Q: The target is a bacterial DUF433 domain-containing protein.

Target sequence: MKSLDDHIEITSGICSGKPRIAGRRITVAHIAIWHERMGKCADEIAAEYDLTLADVYAALAYYFDHREEIDQSIQESEEFVKAFRQQTFSKLAEKLQEKRGN

Starting minibinder: SVEDFKKALLAALKEIKEALEKGESKEVVLSRLENAKKVIEDHSKIEADSEVIKIFIKDSLQNVEEMEKELKEGDAKLVLDFVKDLVDFLENN

Every structure and every effect on binding here is a computed prediction, not a measurement.

What is the expected outcome of K6Q/F56S/D85N relative to the starting binder?

A: Binding is likely to be greatly impaired. The binder's F56 had rested against target F80, V81 and F84, its K6 against F80, and its D85 formed a salt bridge with target K91. The mutant cannot be placed reliably, so its contacts are unknown. Trading an aromatic ring for a small polar serine at a hydrophobic patch is one plausible cause. The start remains the working design.

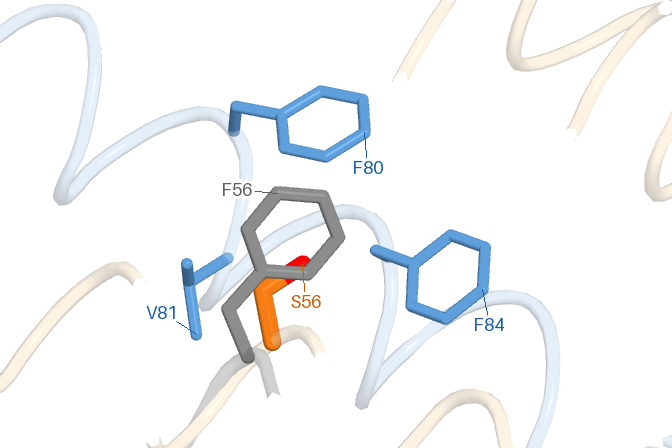
F56S beside target F80, V81 and F84, with the old side chain gray, the new one orange and target residues blue. Dashes in these pictures mark polar contacts in a single prediction; the text follows the consensus of the predictions, so the two can differ.

Q: Does N63H hurt binding?

A: No, it is predicted to help greatly. In the binder's third helix, asparagine reached only target T88. Histidine hydrogen-bonds to T88 and also lies against target F84 and F89, probably because its ring suits both polar and aromatic neighbours. Binder D59 and Q62 gain contact with target F89, and binder D81 with target K95, although binder L86 leaves F84. N63H enters the working design.

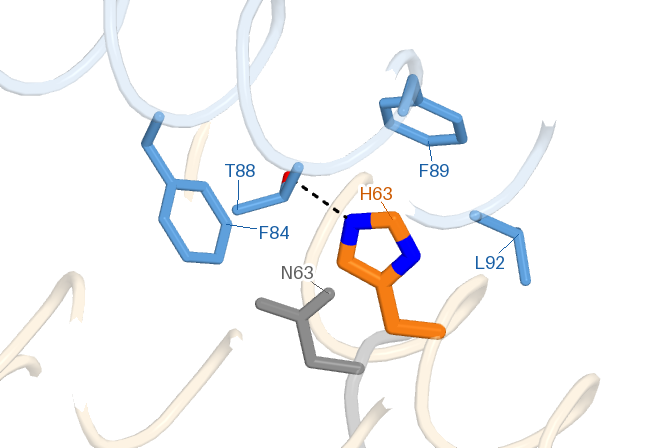
N63H with target F84, T88, F89 and L92.

Q: Is D4L/D81P/D85I harmful or helpful to the complex?

A: Harmful, by prediction, so it is set aside. Binder D4 had hydrogen bonds to target C15 and S16 and a salt bridge to R25, which leucine cannot supply. Binder I85 touches target K91, L92 and K95 but loses the salt bridge to K95. Binder P81 still meets K95, though proline may strain the fourth helix.

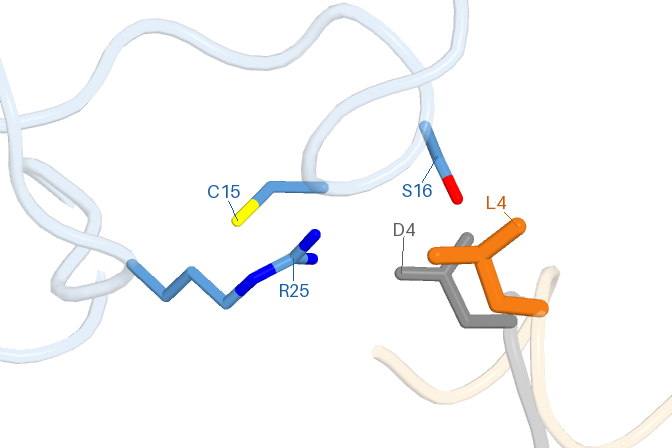
D4L with target C15, S16 and R25.

Q: How should V52N/D59E/F89I compare with the working design?

A: It likely binds far less well. Binder N52 stays against target E78 and V81, but is more polar than valine. Binder E59 keeps the salt bridge to target R85 while losing target F84 and F89. At binder position 89, isoleucine gives up target F80 and A83 and picks up T88. Together, these changes seem to cover the target's aromatic residues less well.

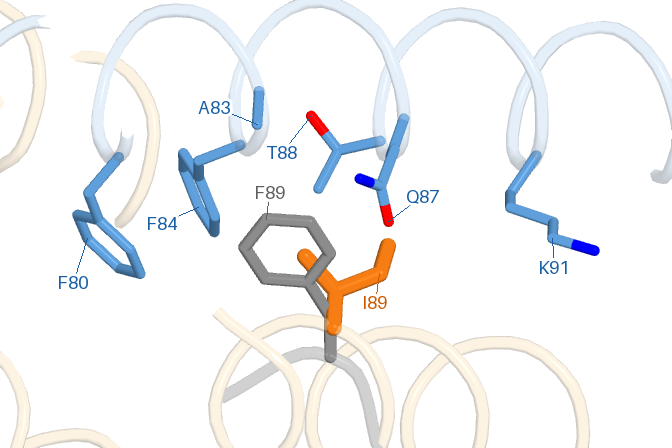
Binder F89I with target F80, A83, F84, Q87 and T88.

Q: Does I46D/S50L/I53E hurt binding?

A: No, predicted binding improves, and all three substitutions are carried forward. Binder S50, in a loop, had no stable partner, whereas leucine lies against target H30, I33 and W34. That added nonpolar contact is the likeliest explanation, though its effect is not isolated. Binder E53 only grazes H30, and D46 makes no lasting contact. The salt bridge from binder E47 to target R24 is lost.

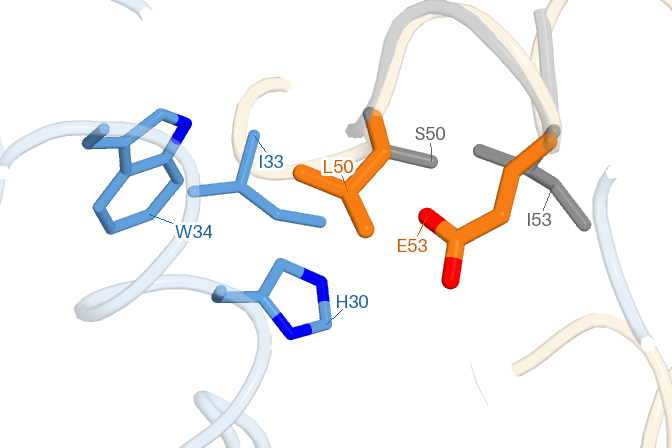
S50L and I53E with target H30, I33 and W34.

Q: Is H63N/D75E/L78V harmful or helpful?

A: Very harmful in the model. Returning binder position 63 to asparagine loses target F84 and F89 and the hydrogen bond to T88, undoing the earlier gain. Binder L78 had reached target K95, L96 and K99, and the shorter valine holds none of them. Binder E75 retains the salt bridge to K99, but binder E73 loses its own.

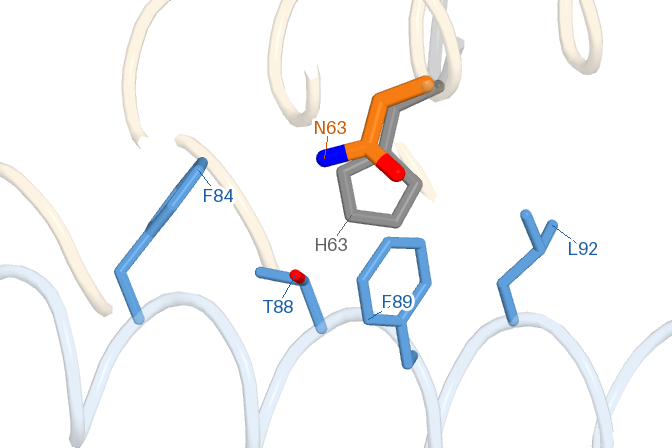
H63N with target F84, T88, F89 and L92.

Q: What is expected of I55W/D75E/L86Q?

A: Binding is likely much weaker than the working design's. Tryptophan at binder position 55 meets target R85 instead of V81, perhaps because it is too bulky to sit as isoleucine did. Binder E75 touches target K99 without the salt bridge, and Q86 loses leucine's contact with target T88. Binder H63 also loses its hydrogen bond to T88, suggesting a wider disturbance.

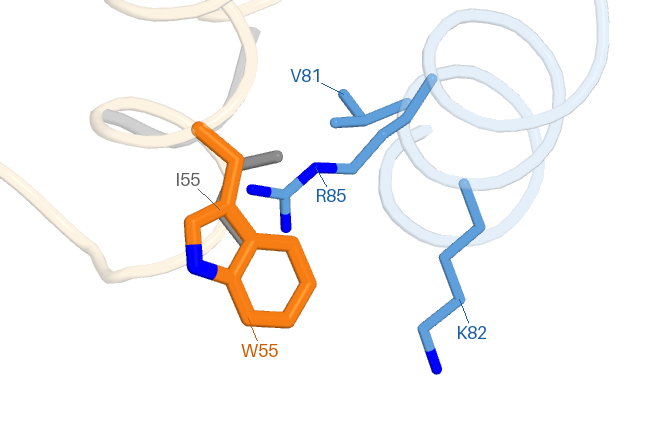
I55W with target V81, K82 and R85.

Q: Does L50G/L86R/F89G hurt binding?

A: Yes, the predicted damage is severe, and no reliable arrangement of the complex emerges. The glycines remove the side chains of binder L50, which covered target H30, I33 and W34, and binder F89, which covered target F80, A83, F84 and Q87. Arginine adds charge where binder L86 met target T88. Losing so much nonpolar surface probably explains the result.

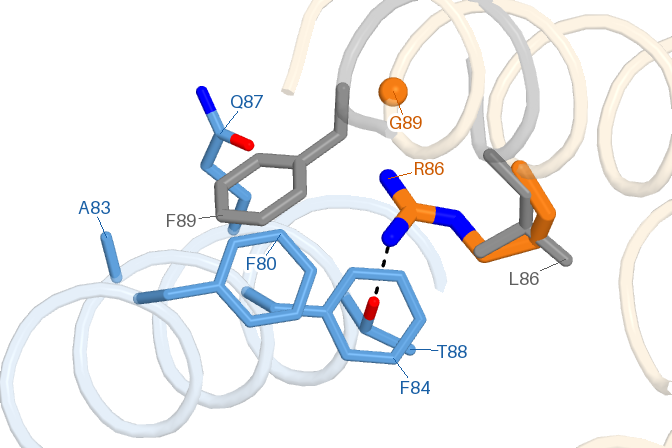
Binder F89G and L86R with target F80, A83, F84, Q87 and T88.

Q: Is L50H/F56V/L86V harmful or helpful to the complex?

A: It is expected to be harmful. Binder H50 keeps target I33 but loses H30 and W34. Binder V56 keeps target V81 and F84 but no longer reaches F80. Although binder V86 touches F84 as well as target T88, that apparently cannot offset the thinner coverage of the two patches.

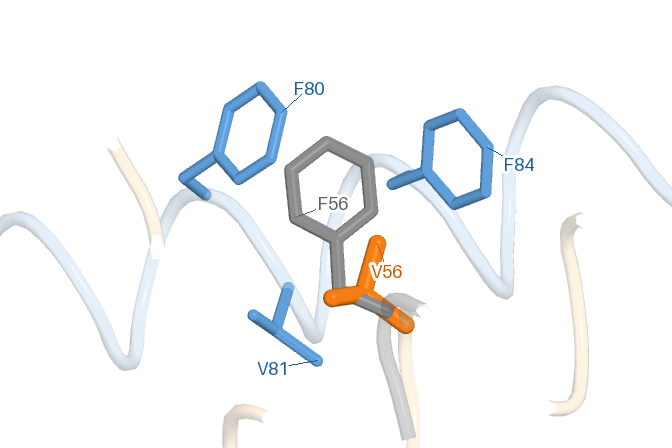
F56V with target F80, V81 and F84.

Q: What is the expected outcome of F82E/L86Y/L90M?

A: Binding is likely far poorer, and the complex is too uncertain to show new contacts. All three sit in the binder's fourth helix: F82 lay against target L92 and K95, L86 against target T88, and L90 against target F80 and F84. A charge beside L92 or crowding by tyrosine could spoil this face, but the effects cannot be separated.

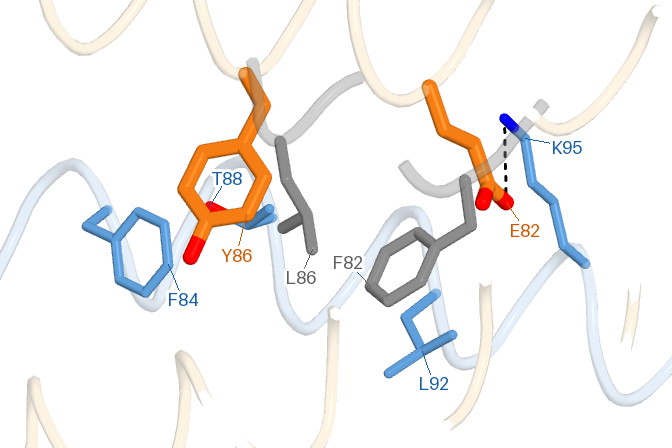
F82E and L86Y with target F84, T88, L92 and K95.

Q: Does S1V/K6I/I55G hurt binding?

A: Yes, according to the prediction. Binder V1 gains contact with target H30 and a backbone hydrogen bond to S77, and binder I6 still meets target F80. However, binder V2 loses S77 and F80, and glycine at position 55 gives up target V81 and only brushes R85. Glycine may also destabilize the third helix.

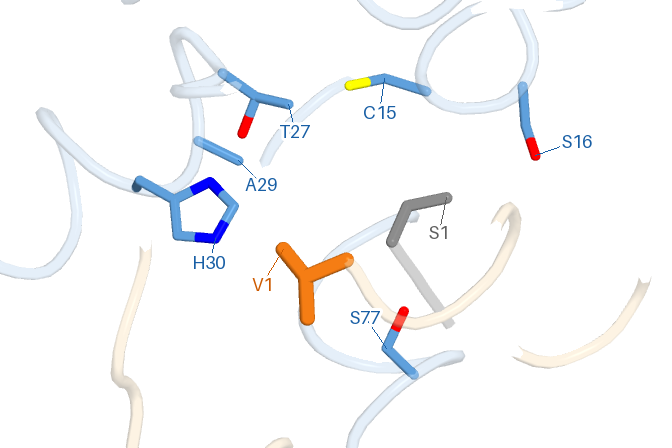
S1V with target C15, S16, H30 and S77.

Q: Is K45E/E53I/S60V harmful or helpful?

A: Strongly harmful, as modelled. Binder I53 now rests on target S77 and binder V60 on target F84, while position 45 still has no stable partner. Binder V2 loses target S77, F80 and V81, and the binder loop at 48 to 50 gains contacts. These exchanges do not clearly explain so large a drop.

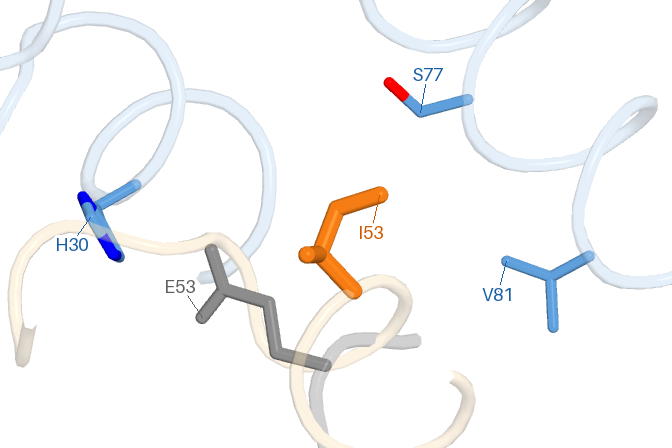
E53I with target H30, S77 and V81.

Q: How should V52N/D59E/H63N compare with the working design?

A: Binding is likely much impaired. Binder N52 adds a hydrogen bond to the backbone of target S77, but binder N63 only skims target F84 and T88. Binder E59 keeps the salt bridge to target R85, yet binder positions 59, 62 and 63 all lose target F89. Given what N63H does alone, its reversal probably contributes.

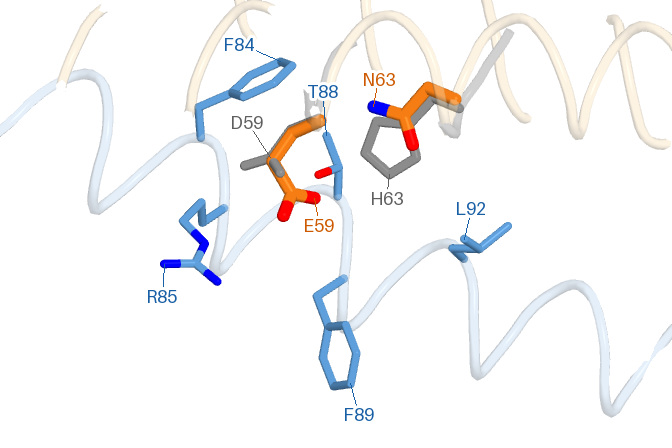
D59E and H63N with target F84, R85, T88 and F89.

Q: Does E3H/H63R/F89W hurt binding?

A: Yes, computed binding is weaker. Binder H3 still touches target S16, and W89 keeps phenylalanine's partners while adding a hydrogen bond to target Q87. Binder R63 hydrogen-bonds to the backbone of target F84 and Q87 but loses T88, and binder D59 and Q62 leave target F89. A long, flexible arginine may fit here less well than histidine's compact ring.

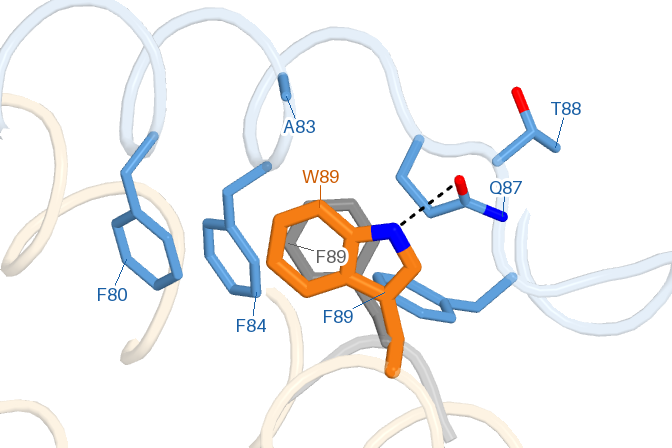
Binder F89W with target F80, A83, F84 and Q87.

Q: Is V52I/I55W/L78Q harmful or helpful to the complex?

A: It is predicted to be very harmful. Binder I52 trades target V81 for S77, while W55 spreads over target V81, K82 and R85. Binder Q78 scarcely reaches target K95 and loses L96 and K99. This echoes the mutant containing L78V and suggests that leucine's length and nonpolar tip matter, although both mutants carry other substitutions.

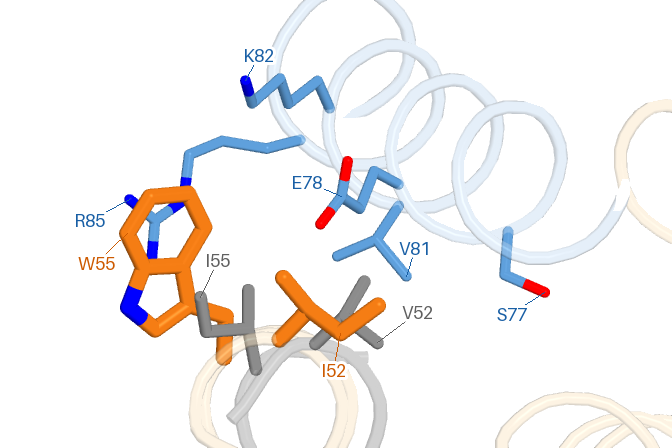
V52I and I55W with target S77, E78, V81, K82 and R85.

Q: What is expected of K6Y/F89W/N93I?

A: Binding is likely impaired relative to the working design. Binder Y6 and I93 both touch target F80, as their predecessors did. Binder W89 retains the old contacts and adds target T88 and a hydrogen bond to Q87. The contacts do not account for the decline.

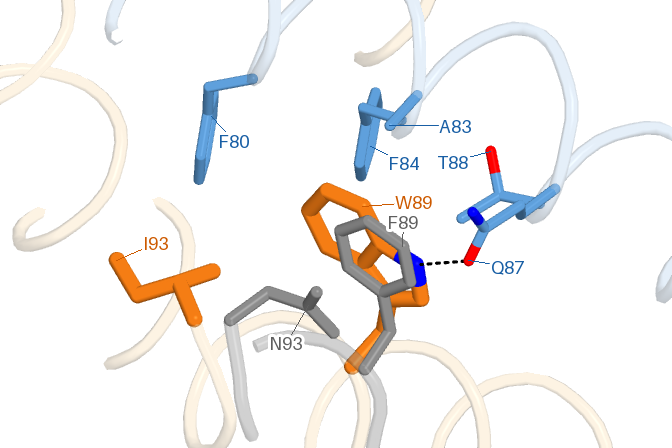
Binder F89W and N93I with target F80, A83, F84, Q87 and T88.

Q: Does V2I/D59E/D85F hurt binding?

A: Yes, it is expected to. Binder I2 keeps target F80 but loses S77 and V81. Binder F85 lies against target Q87, T88 and K91, giving up the K95 salt bridge, which binder D81 takes over. Binder E59 again pairs with target R85 but loses target F89. That loss recurs in each mutant with D59E, so the shorter aspartate may fit better.

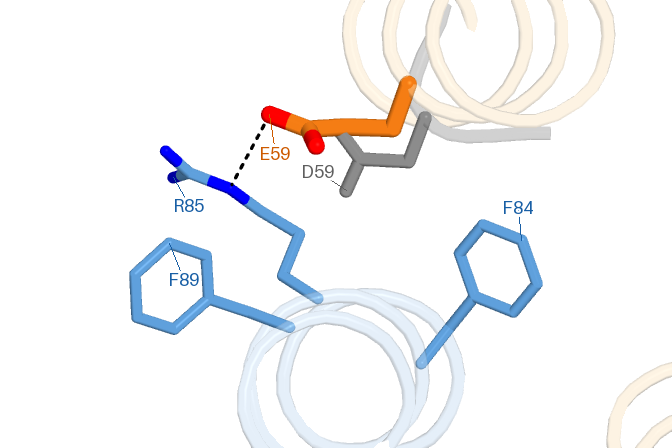
D59E with target F84, R85 and F89.

Q: Is E3D/D49M/Q62E harmful or helpful?

A: Helpful, by prediction, and this mutant becomes the working design. Binder D3 adds a hydrogen bond to target S16, M49 gains a backbone hydrogen bond to target H30, and E62 stays against target F89. Binder D46 and E47 form salt bridges with target R25 and R24, respectively. These polar gains may outweigh binder V2 leaving target S77, F80 and V81, but no single substitution can be credited.

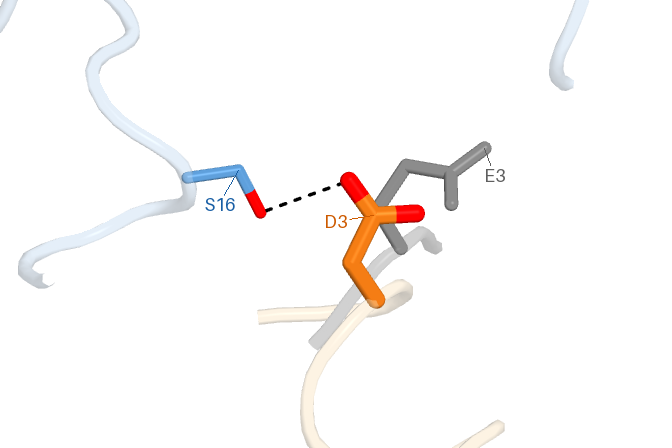
E3D with target S16.

Q: Which design is best overall?

A: The one carrying E3D/I46D/D49M/S50L/I53E/Q62E/N63H. It is predicted to bind far better than the start, with a confidently modelled interface.

Its sequence: SVDDFKKALLAALKEIKEALEKGESKEVVLSRLENAKKVIEDHSKDEAMLEVEKIFIKDSLEHVEEMEKELKEGDAKLVLDFVKDLVDFLENN

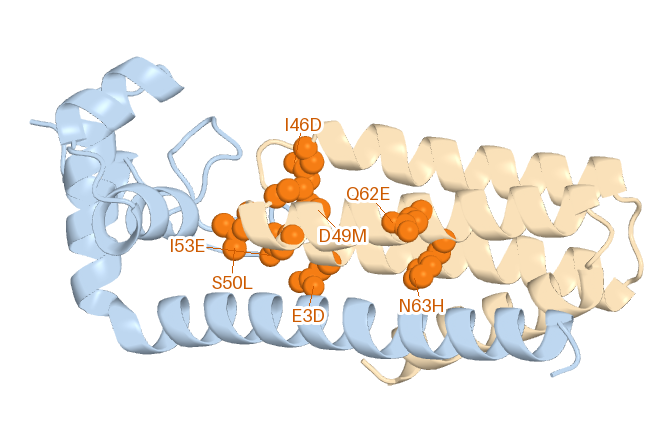
The final complex, with the target pale blue, the binder pale orange and side chains that differ from the start as orange spheres.

Q: What does this target want from a binder?

A: The predictions favor close coverage of the target's helical face at F80, V81, F84, T88 and F89. The clearest preference is histidine at binder position 63, which combines ring packing with a hydrogen bond. It is the only substitution made alone, so the other preferences are inferred from combinations.

On the binder, the favored pattern has phenylalanines at 56 and 89, supported by aliphatic V52, I55 and L86. Leucines extend it on either side, at 50 against target H30 and I33, and at 78 against target L96. Acidic binder residues complement the target's positive charges: D46 and E47 meet R25 and R24, D59 meets R85, D85 meets K95, and E70 and E73 meet K99.

The predictions disfavor mutants that shrink the binder's hydrophobic anchors or make them polar, replace H63 with asparagine or arginine, lengthen D59, or put glycine or proline in the contacting helices. Mutants with tryptophan at binder position 55 or 89 also fare worse, even when it adds contacts, so a side chain's fit appears to count for more than its size.